Side-chain replacements in a minibinder against a bacterial nuclease domain

The target is a bacterial Phage-Barnase-EndoU-ColicinE5/D-RelE like nuclease 2 domain-containing protein.

Target sequence: MNDEPLIFIDHNGRKIRLTSERQNHILEHPEMLEQLNKIRETISSPEIVIATDADKTVHVYHRYYNTTPVTSKFLLVVVKMLDDDAFILTAFFSNRSKKGSILWQA

Starting minibinder: QNYELDPNLSLAEQKEDALSMLNGYKYALKEAVEAEDKEAMSAAVSFLADSDFKEYVELGKNFLKEHDPELYEKEVKEVEEILAKAEAKLQ

The predicted pose of the binder on its target:
């Protein structure tokens, strides 16, 4: 079994990991099949990054896509930030951006 | 740029959007239940507790309740079952 995480580099050069467990959880959702390239692009080239109000170490990367498998056009990638680590918690399509503190905006 | 529901979407497309809102919540709940480490569990719980996210999910639930009550009941029951498991794990 391959337990090595995928590593994504965000717009600031920060390494963000996606464990095989969470990759499997995300890909169990039919609309997320074959969407790993969009997750990578959203991390590397987000349009907005928001810190949630409940936990400022949880950041949500957003990118708009004209074509998705569903009617929702934003991909949201939820990332937990730690001192020396960062990992993707989940990803899903949404019809609006997450409210919170704007950390970065293209 | 702020995105909202496109008023030109058909009812079927709007139902798909509402289901997508519930799917985001369901996915975060599954992470809370199935997380193998405490940082991931804590992050999922924090995301679920965020008031903006909770409001977002309620919009989707209310839309389905009005426009497809059978799908609403199915999806809400599933979400509540996962939520109960997540709450038990966090006790």
């Amino acid at each position: 079994m391959n337990d090595e995480p995928l590593i994504f580099i965000d717009h600031n050069g920060r390494k963000i990991r996606l464990t095989s467990e969470r990759q499997n959880h995300i890909l169990e959702h039919p609309e997320m099949l074959e969407q790993l390239n969009k997750i990578r692009e959203t991390i590397s080239s987000p349009e907005i990054v928001i810190a949630t109000d409940a936990d400022k170490t949880v950041h949500v990367y957003h990118r708009y896509y004209n074509t998705t498998p569903v009617t929702s056009k934003f991909l949201l990638v939820v990332v937990k930030m730690l001192d020396d680590d960062a990992f993707i918690l989940t990803a899903f399509f949404s019809n609006r951006s997450k409210k919170g503190s704007i950390l970065w905006q293209a | 740029q702020n995105y909202e529901l496109d008023p030109n979407l058909s009812l079927a497309e709007q139902k798909e959007d509402a289901l997508s809102m519930l799917n985001g919540y369901k996915y975060a709940l599954k992470e809370a239940v199935e997380a193998e480490d405490k940082e991931a569990m804590s992050a999922a719980v924090s995301f679920l507790a965020d008031s903006d996210f909770k409001e977002y999910v309620e919009l989707g639930k209310n839309f389905l309740k009005e426009h497809d009550p059978e799908l609403y009941e199915k999806e809400v029951k599933e979400v509540e079952e996962i939520l109960a498991k997540a709450e038990a794990k966090l006790q």

All structures and binding outcomes here are computed predictions about the interface, and none has been checked by experiment.

The first candidate puts tryptophan in place of Ser46, a residue in the binder's second helix that hydrogen-bonds to target Asp55. This is expected to reduce affinity greatly, and no reliable binding pose emerges. An indole ring is probably too bulky for this small polar site.

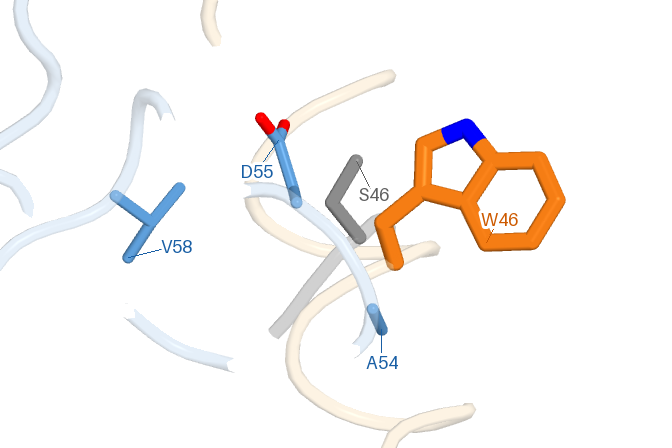
Tryptophan (orange) in place of binder Ser46 (gray), with target Ala54, Asp55 and Val58 in blue. Here and below, any dashes link polar atoms that lie close in one sampled model; the text counts only contacts that most of the models share.

The second candidate has leucine in place of Glu4, threonine in place of Asp17 and histidine in place of Ser46. The originals respectively graze target Asn95, hydrogen-bond to target Ser72 and hydrogen-bond to target Asp55. A large reduction in affinity is expected. The binder cannot be placed with confidence, perhaps because two hydrogen bonds are disturbed at once.

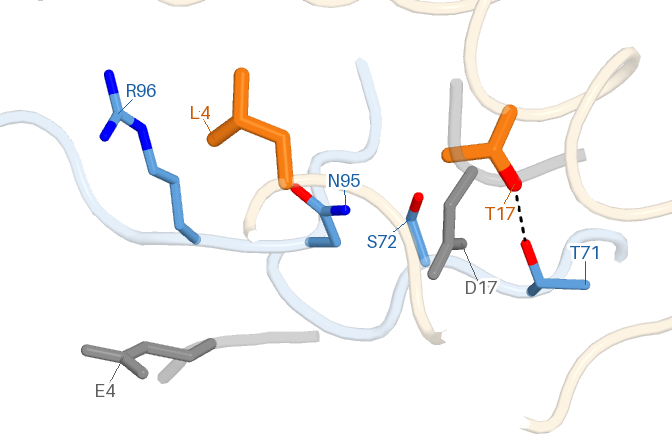
Threonine in place of Asp17 and leucine in place of Glu4, with target Thr71, Ser72, Asn95 and Arg96.

Still on the starting design, arginine goes in place of Tyr27, which rests against target His29 from the first helix, and threonine in place of both Ser46 and Asp50. That loop aspartate bonds to the backbone of target Asp53 and Ala54 and pairs with target Lys98. The set is expected to reduce affinity. The pose shifts, both threonines lose their predecessors' polar bonds, and Arg27 reaches the backbone of target Ala91 but lies near target Arg22. Lost bonds and charge repulsion could both contribute.

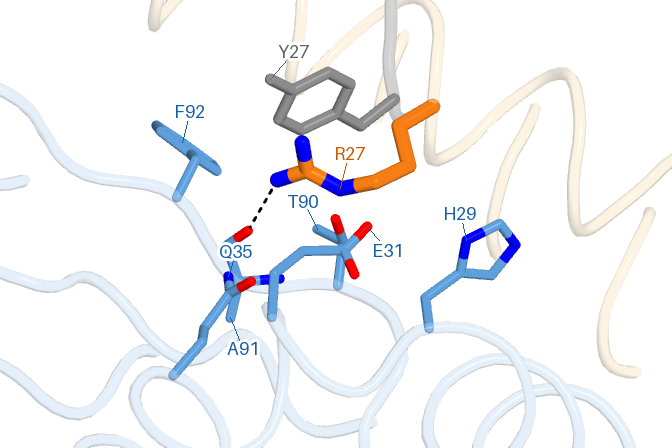
Arginine in place of Tyr27, with target His29, Thr90, Ala91 and Phe92.

Valine in place of Ala28 alters a first-helix position with no steady target contact. It is expected to enhance affinity and becomes the incumbent, the design that subsequent candidates build on. Val28 lightly touches target Thr90 and Phe92, so its extra methyl groups may fill a small gap against the strand.

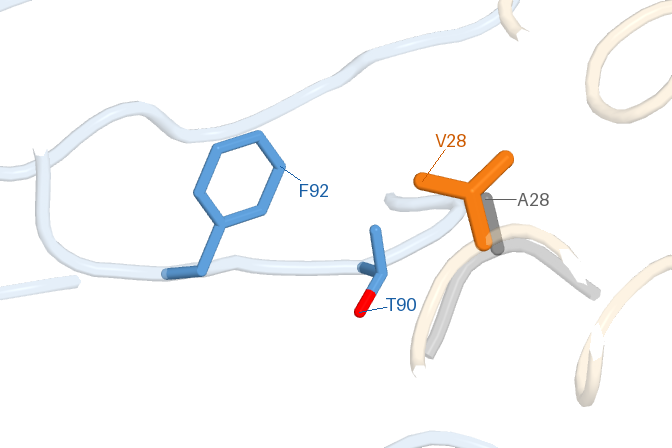
Valine in place of Ala28, with target Thr90 and Phe92.

At the binder's N-terminus, tyrosine goes in place of Gln1, which lies against target Lys99. Predicted affinity is essentially unchanged, and the incumbent stays. The ring only brushes target Glu47 and Ser97, suggesting that this terminal side chain contributes little.

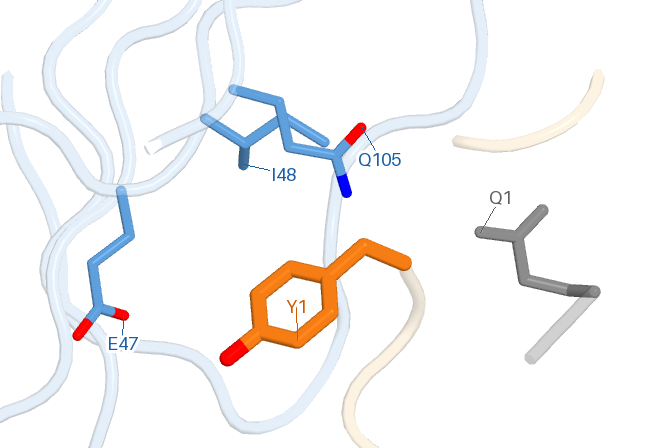
Tyrosine in place of Gln1, with the old binder laid onto the new pose and target Glu47, Ile48 and Gln105 drawn.

The next candidate carries glutamate in place of Asn2, which grazes target Arg96, and tryptophan in place of both Phe47 and Asp50. Phe47, in the second helix, nestles among target Thr52, Val78, Phe92 and Lys98, while Asp50 pairs with that lysine. The combination is expected to reduce affinity sharply. No dependable pose results, plausibly because two large rings crowd the site while a salt bridge disappears.

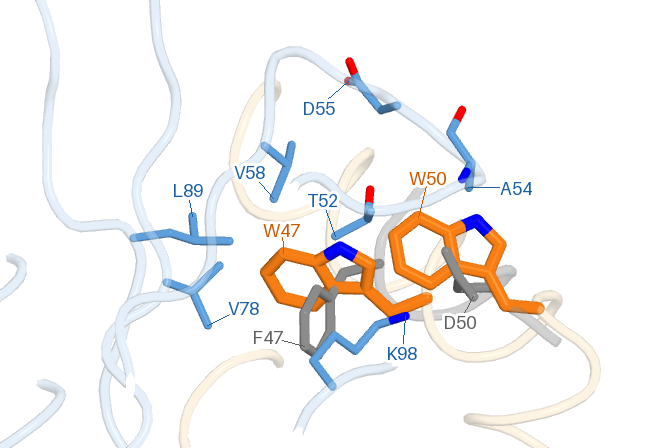
Tryptophans in place of Phe47 and Asp50, laid onto the earlier pose, with target Thr52, Ala54, Val78 and Lys98.

Phenylalanine in place of Asp52 changes a third-helix residue that forms a salt bridge with target Lys98 and bonds to the backbone of target Lys99. This alone is expected to reduce affinity greatly. There is no trustworthy pose to inspect, but a nonpolar ring can make neither interaction, so this basic loop probably favors a carboxylate.

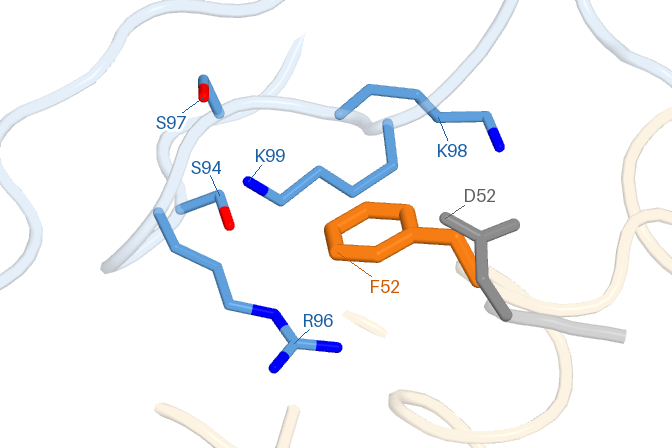
Phenylalanine in place of Asp52, with target Arg96, Lys98 and Lys99.

In the second helix, valine goes in place of Ala40, which sits against target Phe87. The replacement is expected to enhance affinity and is kept. Val40 retains that partner, and binder Ala43 now meets target Leu89. Snugger hydrophobic packing may outweigh the hydrogen bond lost between binder Glu34 and target His25.

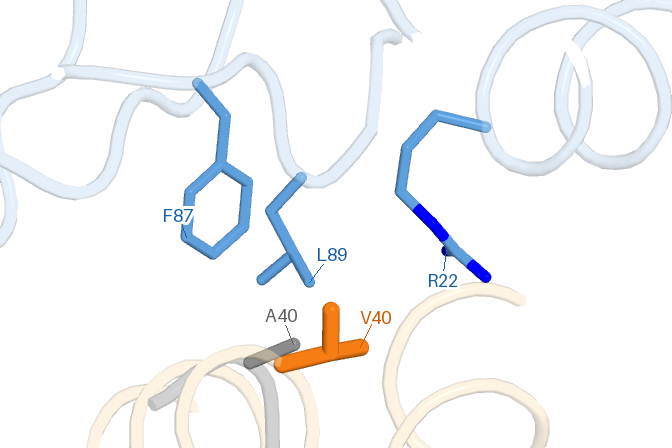
Valine in place of Ala40, with target Arg22, Phe87 and Leu89.

Next is histidine in place of Tyr27, which by now touches target His29 and Phe92 and hydrogen-bonds to target Glu31. Enhanced affinity is expected, making this the incumbent. His27 keeps both ring contacts and hydrogen-bonds to target His29, Thr90 and the Ala91 backbone. A compact ring that can both donate and accept hydrogen bonds seems to suit this partly polar site.

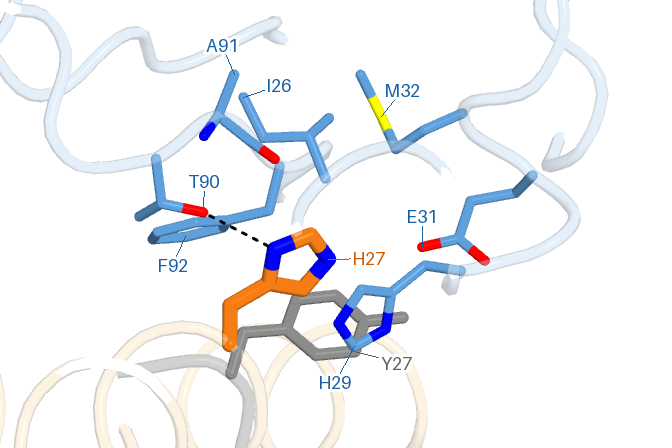
Histidine in place of Tyr27, with target His29, Thr90, Ala91 and Phe92.

Another candidate combines asparagine in place of Gly24, serine in place of Glu31 and threonine in place of Asp37. Gly24 skims target Phe92, binder Glu31 bonds to target Arg22 and His25, and loop residue Asp37 currently has no steady partner. Together they are expected to enhance affinity, and all are carried forward. Asn24 lies against target Phe92 and hydrogen-bonds to target His29 and the Phe93 backbone. Ser31 hydrogen-bonds to both of the glutamate's polar partners, while Thr37 stays free. The asparagine's bonds are a plausible cause, though its effect is not isolated.

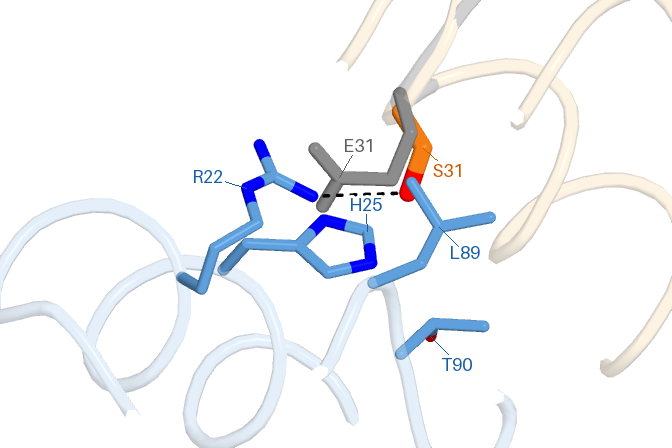
Serine in place of binder Glu31, with target Arg22, His25, Leu89 and Thr90.

Tyrosine in place of Met21 comes with aspartate in place of Glu34 and alanine in place of Met41. In the first helix, Met21 leans on target Arg96 and Glu34 sits near the like-charged target Glu28, while second-helix Met41 has no steady target contact. This candidate is expected to reduce affinity and is dropped. Tyr21 still meets the arginine and the other two make no lasting contact, so the interface does not explain the loss.

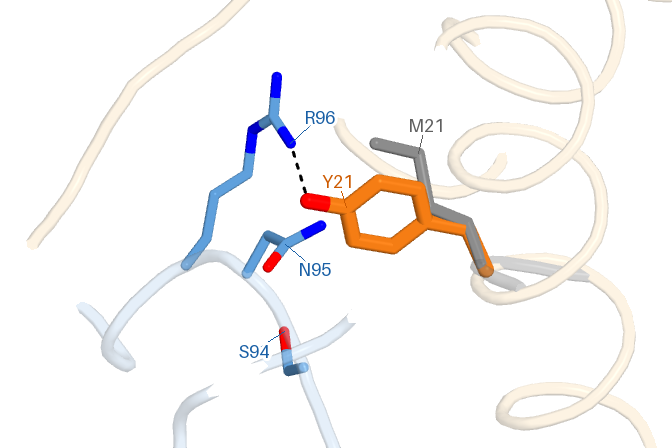
Tyrosine in place of Met21, with target Ser94, Asn95 and Arg96.

Tyrosine in place of Met21 is then paired with serine in place of Asn23, which grazes target His29, and alanine in place of Val79, off the interface in the fourth helix. The trio is expected to enhance affinity and joins the incumbent. Tyr21 now hydrogen-bonds to target Asn95, Ser23 keeps the light contact, and Ala79 makes none. Binder Glu36 also gains a bond to target Thr19. The new bonds may help, but tyrosine appears in both a predicted loss and a predicted gain, so its companions seem to matter.

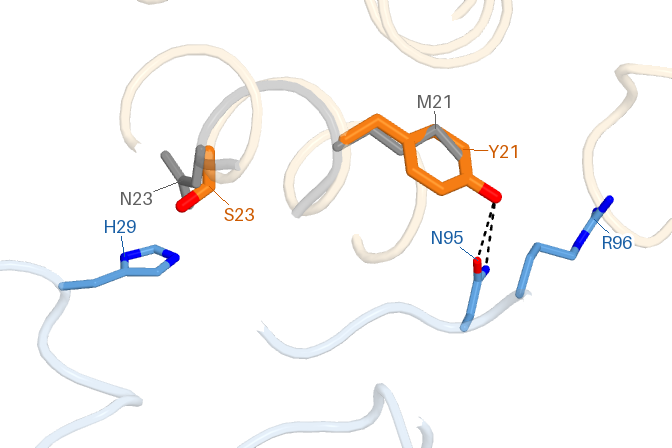
Tyrosine in place of Met21 and serine in place of Asn23, with target His29, Asn95 and Arg96.

Isoleucine in place of Tyr56 alters a third-helix residue that touches and hydrogen-bonds to target Arg96. Affinity is expected to stay about level, so the tyrosine remains. Ile56 still rests against the arginine, which suggests the hydrogen bond is dispensable.

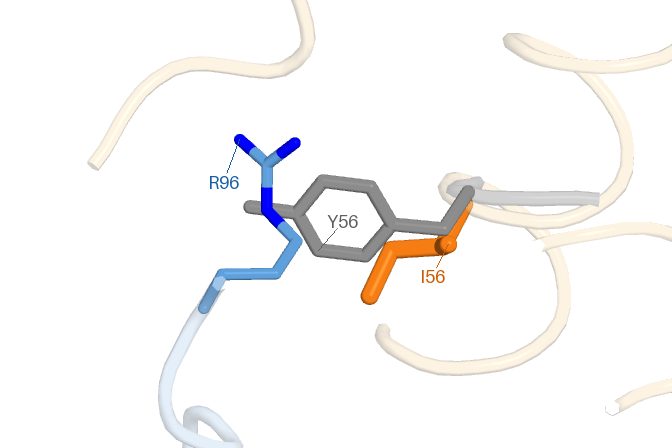
Isoleucine in place of Tyr56, with target Arg96.

In the loop after the first helix, proline goes in place of Ala35, which just reaches target Arg22. It is expected to reduce affinity, and the incumbent stands. Pro35 has no steady partner, and binder His27 loses its contacts with target Ile26 and Thr90. Proline's constrained backbone may disturb how the preceding helix sits.

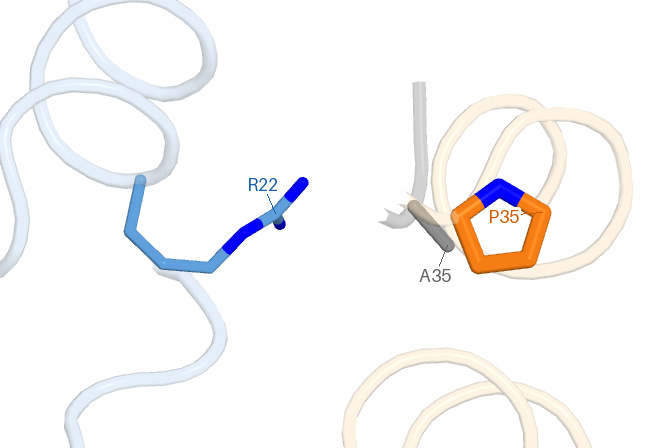
Proline in place of Ala35, with target Arg22.

A further candidate has aspartate in place of Glu34, serine in place of Ala43 and tyrosine in place of Asp52. Glu34 now bonds to target Arg22 and His25, Ala43 touches target Lys80 and Leu89, and Asp52 holds target Lys98 and Lys99. Reduced affinity is expected, so none is kept. Ser43 preserves its packing, but Asp34 loses both bonds, and Tyr52 merely lies against target Lys99 and Gly100. The missing salt bridge is a likely contributor, in line with the phenylalanine result.

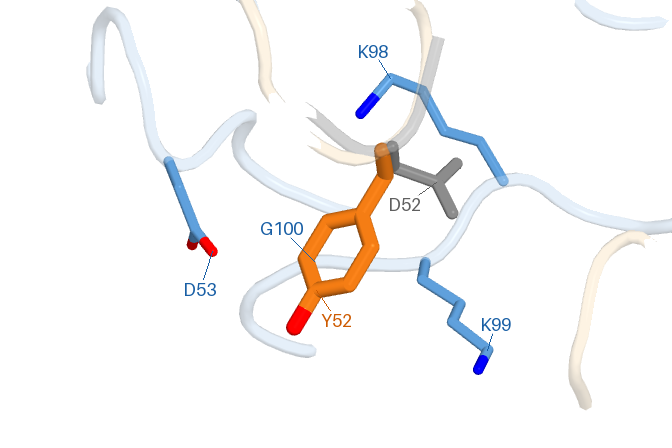
Tyrosine in place of Asp52, with target Asp53, Lys98, Lys99 and Gly100.

Arginine in place of His27 is tried with lysine in place of Glu34 and asparagine in place of Phe47. The originals respectively engage target Thr90 and Ala91, target Arg22 and His25, and the patch around target Val78. These replacements are expected to reduce affinity severely. No convincing pose is found, possibly because the histidine's hydrogen bonds and the phenylalanine's hydrophobic packing go together.

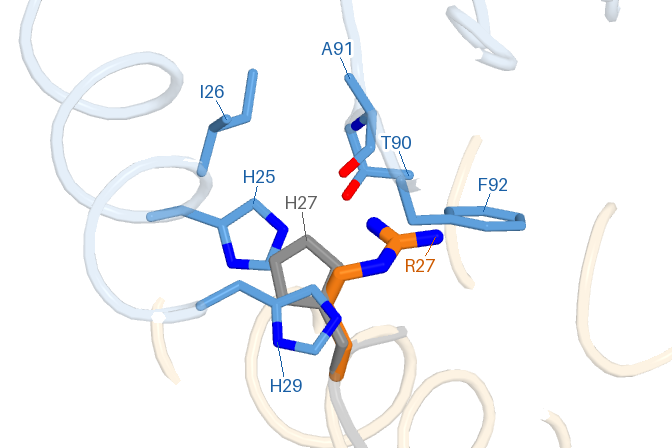
Arginine in place of His27, laid onto the earlier pose, with target His25, His29, Thr90 and Phe92.

The best design is therefore the incumbent carrying Tyr21, Ser23, Asn24, His27, Val28, Ser31, Thr37, Val40 and Ala79. Its interface is confidently modelled, and its predicted affinity is far above that of the starting design.

Final sequence: QNYELDPNLSLAEQKEDALSYLSNYKHVLKSAVEAETKEVMSAAVSFLADSDFKEYVELGKNFLKEHDPELYEKEVKEAEEILAKAEAKLQ

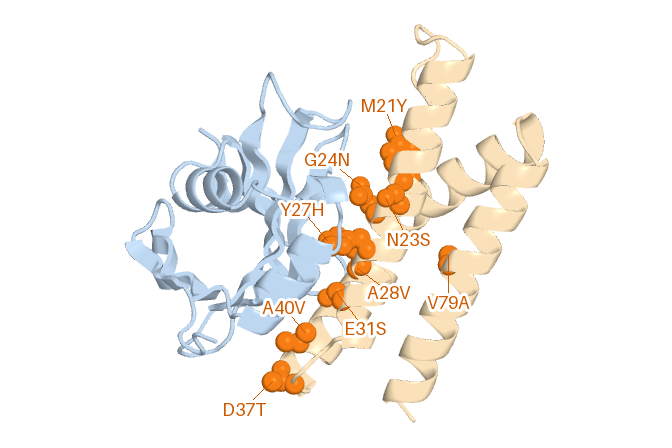
The whole final complex, with the target pale blue, the binder pale orange and the side chains that differ from the start as orange spheres.

Against this target, the predictions favor compact hydrogen-bonding residues on the binder's first helix, facing target His29 and the strand from Thr90 to Phe93. Histidine at 27 has direct support, while Asn24, Ser31 and Tyr21 are supported only in combinations. Modest hydrophobic growth is also favored, with valine at binder position 28 beside target Phe92 and at 40 beside target Phe87.

They also favor keeping a small hydroxyl at binder position 46 for target Asp55, and a carboxylate at 52 for target Lys98 and Lys99. Binder Phe47, on the hydrophobic strand surface, and Asp50, paired with target Lys98, look worth preserving too, although they are only changed in groups. The predictions argue against bulky aromatics at binder positions 46 and 52, proline at 35 and, less certainly, arginine at 27.